# Shaping a nanobody against an archaeal SCP2 domain protein

The target was an SCP2 domain-containing protein from a Candidatus Lokiarchaeota archaeon, possibly a single domain of it.

Target sequence: MNGSQNENLIGFASLMHNQFVRPLENSEKFKERYKDVNLQLFFNITDASHSAVLILKNGIIDIEGIAQVDKDELEKARNQCDAMVETDMKTFVTMNDMSMIKTLGKIISGKLKIKGGKHLKLLQELRVLAEEEDAQDFF

Starting nanobody: QVQLVESGGGLVQPGRSLRLSCAASGYTISGKWMAWYRQAPGKQRELVASIFDPEFIYYADSVKGRFTISRDNGKNTVYLQMNSLKPEDTAVYYCNVLGRNYWGQGTQVTVSS

Co-folded model of the target and the binder:
Amino acid sequence: MNGSQNENLIGFASLMHNQFVRPLENSEKFKERYKDVNLQLFFNITDASHSAVLILKNGIIDIEGIAQVDKDELEKARNQCDAMVETDMKTFVTMNDMSMIKTLGKIISGKLKIKGGKHLKLLQELRVLAEEEDAQDFF
Amino acid sequence: QVQLVESGGGLVQPGRSLRLSCAASGYTISGKWMAWYRQAPGKQRELVASIFDPEFIYYADSVKGRFTISRDNGKNTVYLQMNSLKPEDTAVYYCNVLGRNYWGQGTQVTVSS
């Protein structure tokens, strides 16, 4: 684990870790399905104390937190990641329930910025798998 | 299987309080992003409040200052304290694990004279 245990795994970054890494890191379904996937997805949540990069690397999943005050690291993530979702927390928590028209309105108003949107289908698939794995581990 | 069971709804007069509970079974809520939604007749379901940990709590503008979300991980339960209730708060209230498709059946809150 090459940095997932740093002190920036708090707030939003810790939330993303719990949503994706904890249910998937020991999942054989995840390891098999994503064994050849290499992607970094930057979630820049502008009013949170920390933003997060979701890292998929050859069947391994991790979250790297970035303090919102660390402008150099945020800009590095913006330039190096394959995709970016940039928004505030209110928009982020409601994003799954938004219609196409409402989503376009947020983009036009500047409240939601997306780069590399072709990778967002993979994010939805990953979320479904994480949900499935999370539900199985109670019994 | 994940089960979320809401309780504590009812009919109350404006200005009164209610406390909703969401008991989870088949799922451990500790470390999870929990939420309350509501849906009034003929309206879209809307996020009311969410809680991840004490650092990360969100309230909709319409309830801020009146409602308080909390959790008791030992009882595997999430709460919504609703003070100074208004007729506009009338809705079915649902518990949800944010980012997951785990929903309860809902509990009705009606605020009327």

Every structure and binding outcome here came from computation, and none from measurement. Residues are numbered sequentially along each chain, not by an antibody scheme.

The nanobody sat on a largely helical surface. Its Trp33, Leu47, Phe52, Phe56 and Tyr58 covered a patch that included target Leu15, Met89, Phe92 and Val93, while its Asp61 paired with target Lys90. Its CDR3 loop reached from target Gln19 to the helix bearing Glu131, Asp134 and Ala135. Each trial was compared with the parent sequence, the best design up to that point.

## 1. p.Phe52Leu

In the binder's CDR2, Phe52 rested against target Ser14, Leu15 and Asn18. Leucine came out far behind in the prediction and was dropped. The variant had no reliable placement, so a need for the broad aromatic ring could only be inferred.

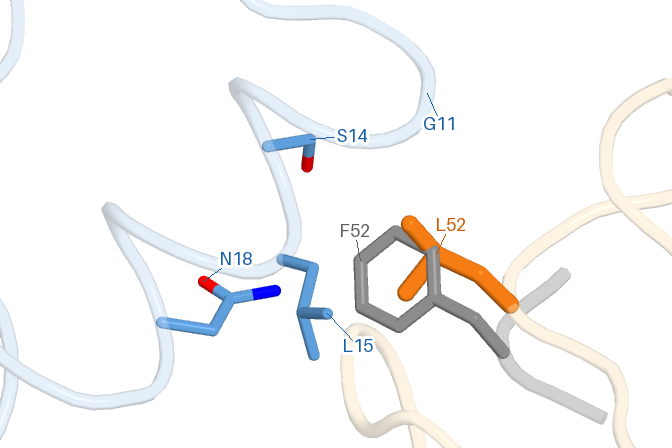
The p.Phe52Leu swap, with the old side chain gray, the new one orange, and target Gly11, Ser14, Leu15 and Asn18 blue. Here and below, any dashes link polar atoms that lie close in one sampled model; the description keeps to bonds found in a majority of the models.

## 2. p.Tyr102Glu

Tyr102 in CDR3 lay against target Glu131 and Ala135 and hydrogen-bonded to the Glu131 backbone. Glutamate brought a large predicted loss and was set aside. Its pose was uncertain, but it plausibly both gave up ring packing and repelled target Glu131 and Asp134.

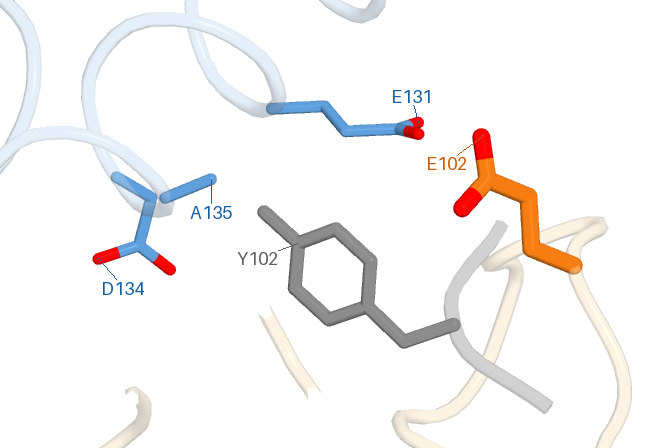
The p.Tyr102Glu variant overlaid on the earlier pose, beside target Glu131, Asp134 and Ala135.

## 3. p.Tyr102Lys

The same binder tyrosine, next to target Glu131 and Ala135, became lysine. This came out behind in the prediction, and tyrosine stayed. Again no dependable pose emerged. Positive charge may have suited the acidic helix better than negative charge, without making up for the ring.

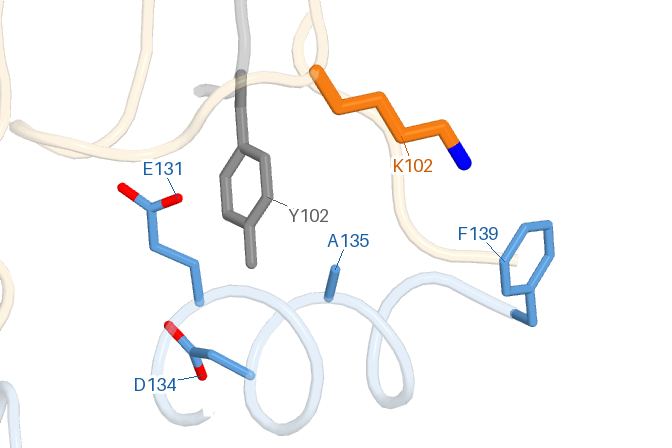
The p.Tyr102Lys swap near target Glu131, Asp134, Ala135 and Phe139.

## 4. p.Tyr27His

Tyr27 in CDR1 leaned on target Asp134 and hydrogen-bonded to it. Histidine gave a predicted loss and was not kept. It made no consistent target contact, perhaps being too short to reach the carboxylate. Packing also shifted elsewhere, with binder Phe56 trading target Leu15 for Gly11.

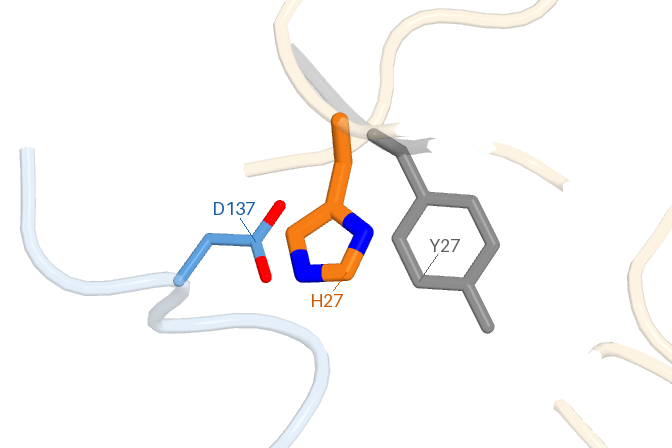
The p.Tyr27His swap, with the old binder overlaid on the new pose, near target Asp137.

## 5. p.Leu98Lys

Leu98 in CDR3 engaged the target only through a backbone hydrogen bond to Gln19. Lysine came out ahead in the prediction and entered the parent sequence. It kept that bond, packed against target Val93, hydrogen-bonded to the Val93 backbone and formed a salt bridge with target Asp97. A long hydrocarbon stem with a charged tip probably suited this boundary between nonpolar and acidic surface.

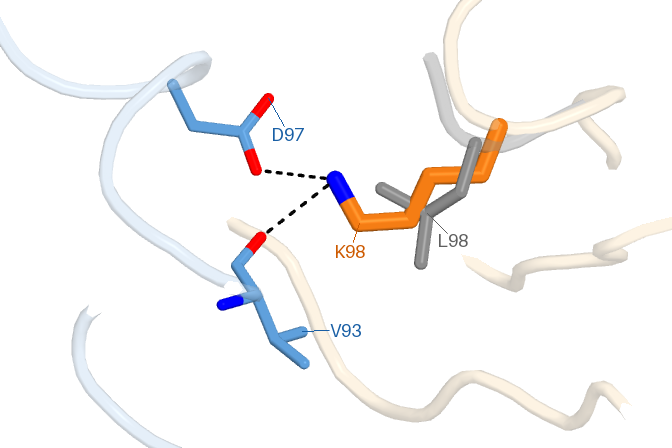
The p.Leu98Lys swap beside target Val93 and Asp97.

## 6. p.Phe56Tyr

Phe56 in CDR2 nestled among target Phe12, Leu15, Met89 and Val93. Tyrosine finished about level in the prediction, so phenylalanine remained. The new ring touched target Gly11 and Met89 and hydrogen-bonded to Ser49, apparently balancing lost hydrophobic packing with a polar contact.

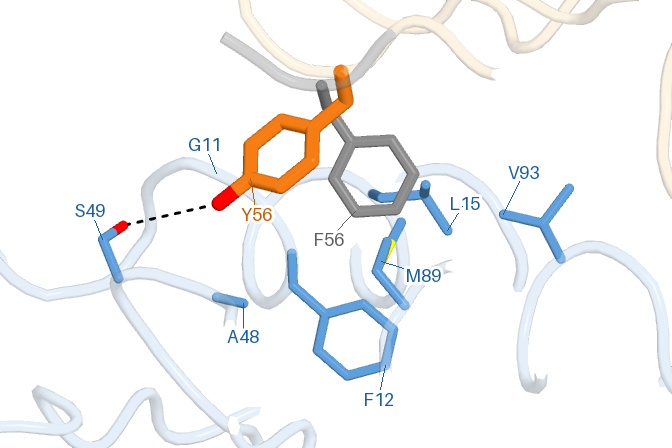
The p.Phe56Tyr swap among target residues including Gly11, Phe12, Leu15, Ser49, Met89 and Val93.

## 7. p.Phe52Leu

With Lys98 in place, binder Phe52 still met target Ser14, Leu15 and Asn18. The swap to leucine produced a large predicted loss and was discarded. Leucine reached Ser14 and Leu15 but not Asn18. Binder Lys98 also lost its bond to target Gln19, and binder Phe56 and Arg100 shed some packing, suggesting that the ring helped seat the wider interface.

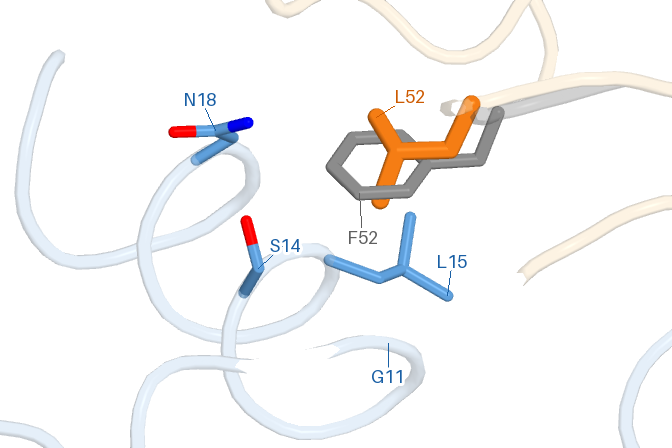
The p.Phe52Leu swap beside target Gly11, Ser14, Leu15 and Asn18.

## 8. p.Asp53Asn

Asp53 in CDR2 only grazed target Gly11. Asparagine left the prediction essentially unchanged and was not adopted. It found no lasting target contact, so the charge at this peripheral position seemed to matter little.

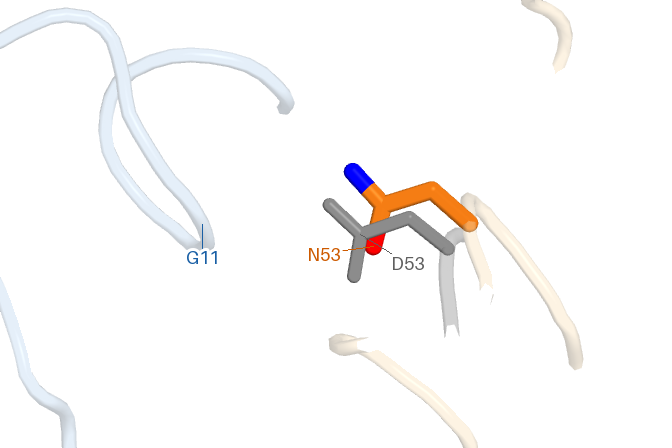
The p.Asp53Asn swap near target Gly11.

## 9. p.Tyr102Phe

Binder Tyr102 now touched target Ala135 and hydrogen-bonded to the backbones of Glu131 and Ala135. Phenylalanine yielded a predicted gain and was carried forward. It gave up those bonds but lay against target Glu131, Asp134 and Ala135. Together with the glutamate and lysine results, this suggested that the ring was the useful part, and that it settled better without a hydroxyl.

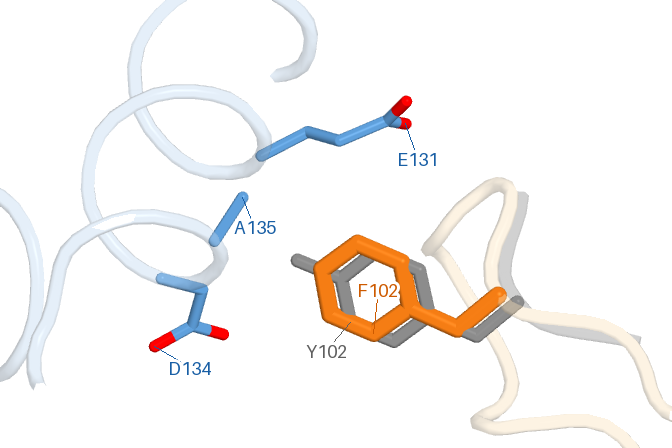
The p.Tyr102Phe swap beside target Glu131, Asp134 and Ala135.

## 10. p.Arg100Gly

Arg100 in CDR3 packed among target Gln19, Ala130, Glu131 and Asp134, with a hydrogen bond to the Gln19 backbone and a salt bridge to Asp134. Glycine fell far behind in the prediction, and arginine stayed. Only a faint touch on Glu131 remained, and binder Lys98 and Phe102 lost contacts too, although binder Lys32 now met target Asp134. Arginine probably tied the neighbouring target helices to CDR3, and glycine may also have loosened the loop.

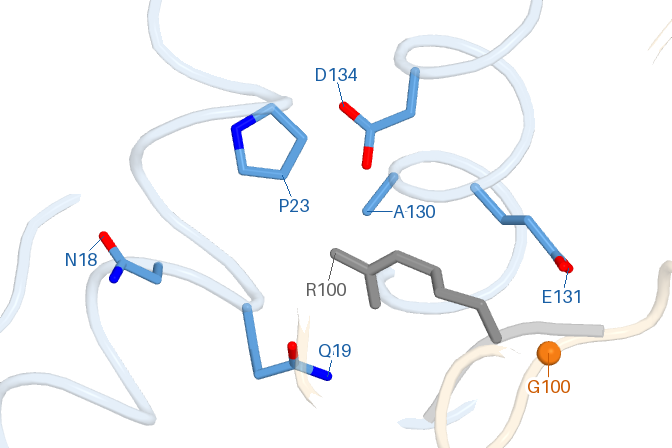
The p.Arg100Gly swap among target Asn18, Gln19, Pro23, Ala130, Glu131 and Asp134.

## 11. p.Asn101Tyr

Asn101 in CDR3 hydrogen-bonded through its backbone to target Glu131. A large predicted loss followed the swap to tyrosine, which was rejected. Tyrosine merely brushed Glu131, and binder Phe102 lost its packing against target Asp134. Since the missing bond belonged to the backbone, the bulky ring may have acted by altering the loop's shape.

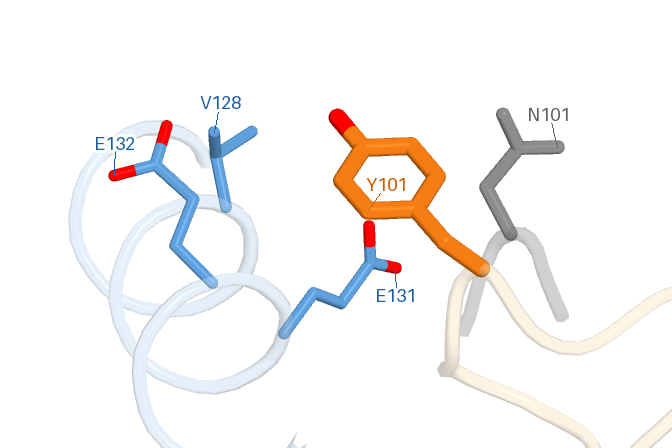
The p.Asn101Tyr swap near target Val128, Glu131 and Glu132.

## 12. p.Gly26Ile

Gly26 in CDR1 scarcely reached target Phe138. With isoleucine the design came out ahead in the prediction and became the parent sequence. The branched side chain packed against Phe138, probably extending hydrophobic contact to the target's C-terminal tail.

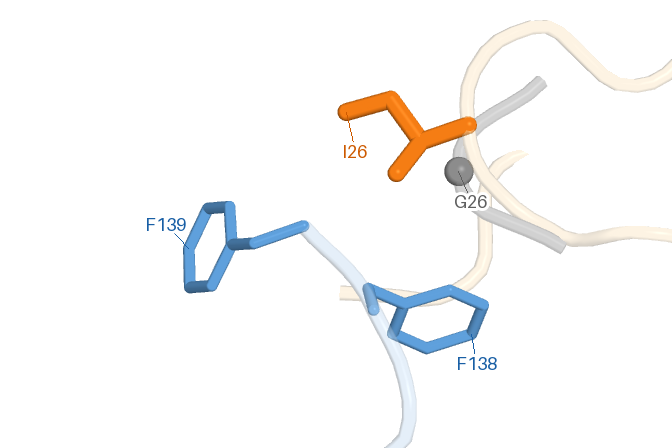
The p.Gly26Ile swap beside target Phe138 and Phe139.

## 13. p.Phe52Tyr

Binder Phe52, against target Ser14, Leu15 and Asn18, was given a hydroxyl. The result was a predicted loss, so phenylalanine was retained. Tyrosine hydrogen-bonded to Ser14, Asn18 and the Leu15 backbone, but packed only against Ser14 and Leu15. The new bonds may not have repaid the cost of burying a polar group and, as with leucine, losing the Asn18 packing.

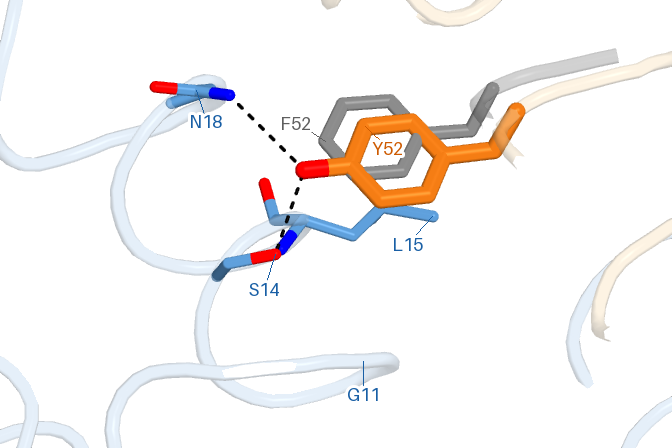
The p.Phe52Tyr swap beside target Gly11, Ser14, Leu15 and Asn18.

## 14. p.Glu55Arg

Glu55 in CDR2 had hydrogen-bonded to target Ser49 at the start, but had no stable target contact in the parent sequence. Arginine came out far behind in the prediction and was dropped. The variant could not be placed with confidence, and the contacts did not explain the loss.

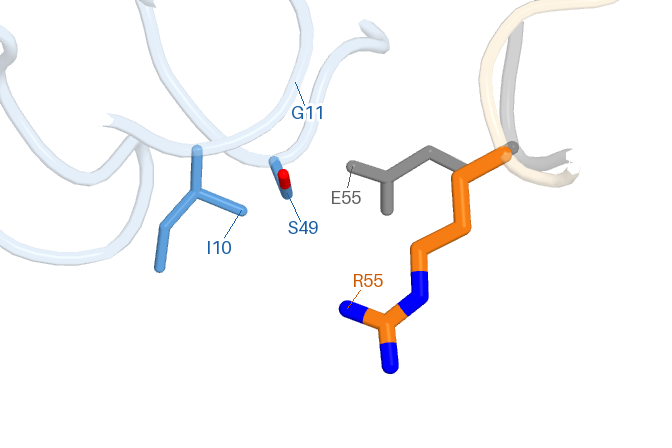
The p.Glu55Arg swap near target Ile10, Gly11 and Ser49.

## 15. p.Lys98Ser

Binder Lys98 contacted target Gln19 and Val93 and paired with Asp97. Serine caused a large predicted loss, and lysine was kept. No trustworthy pose was found, but serine was presumably too short to reach Val93 and had no charge to offer Asp97.

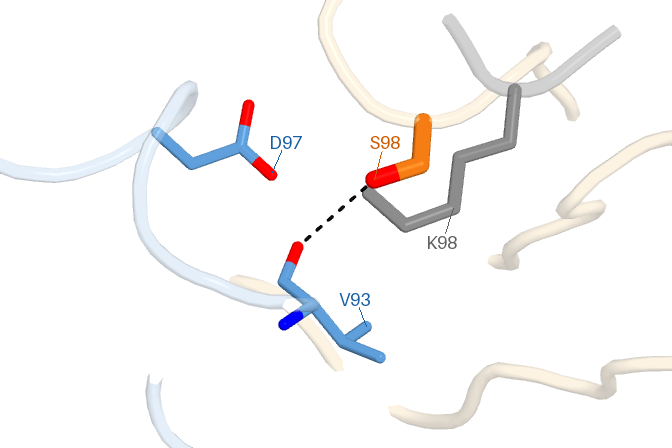
The p.Lys98Ser swap beside target Val93 and Asp97.

## The resulting design and what the target wants

The best design carried p.Gly26Ile + p.Leu98Lys + p.Tyr102Phe. It came out far ahead of the start in the prediction, with a confidently modelled interface.

Final sequence: QVQLVESGGGLVQPGRSLRLSCAASIYTISGKWMAWYRQAPGKQRELVASIFDPEFIYYADSVKGRFTISRDNGKNTVYLQMNSLKPEDTAVYYCNVKGRNFWGQGTQVTVSS

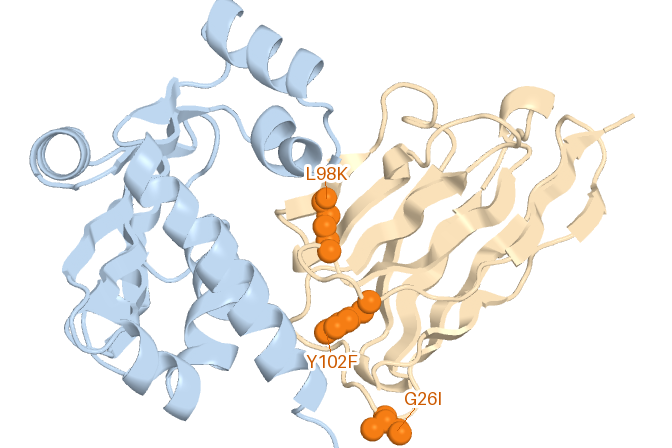
The whole final complex, with the target pale blue, the binder pale orange and the side chains that differ from the start as orange spheres.

The predictions favored long, positive side chains that met specific acids: binder Lys98 with target Asp97, and binder Arg100 with target Asp134. They preferred phenylalanine at binder positions 52 and 102, even where tyrosine offered hydrogen bonds, and a hydrophobic side chain at 26 against target Phe138. Binder position 56 accepted either phenylalanine or tyrosine, and 53 either aspartate or asparagine. Binder Trp33 and Tyr58 also covered the patch around target Val93, though neither was varied.

In the binder, the predictions argued against replacing the ring at 52 with leucine or the ring at 102 with a charge, and against cutting back the side chains at 98 and 100. They also favored keeping Tyr27 over histidine, Asn101 over tyrosine and Glu55 over arginine.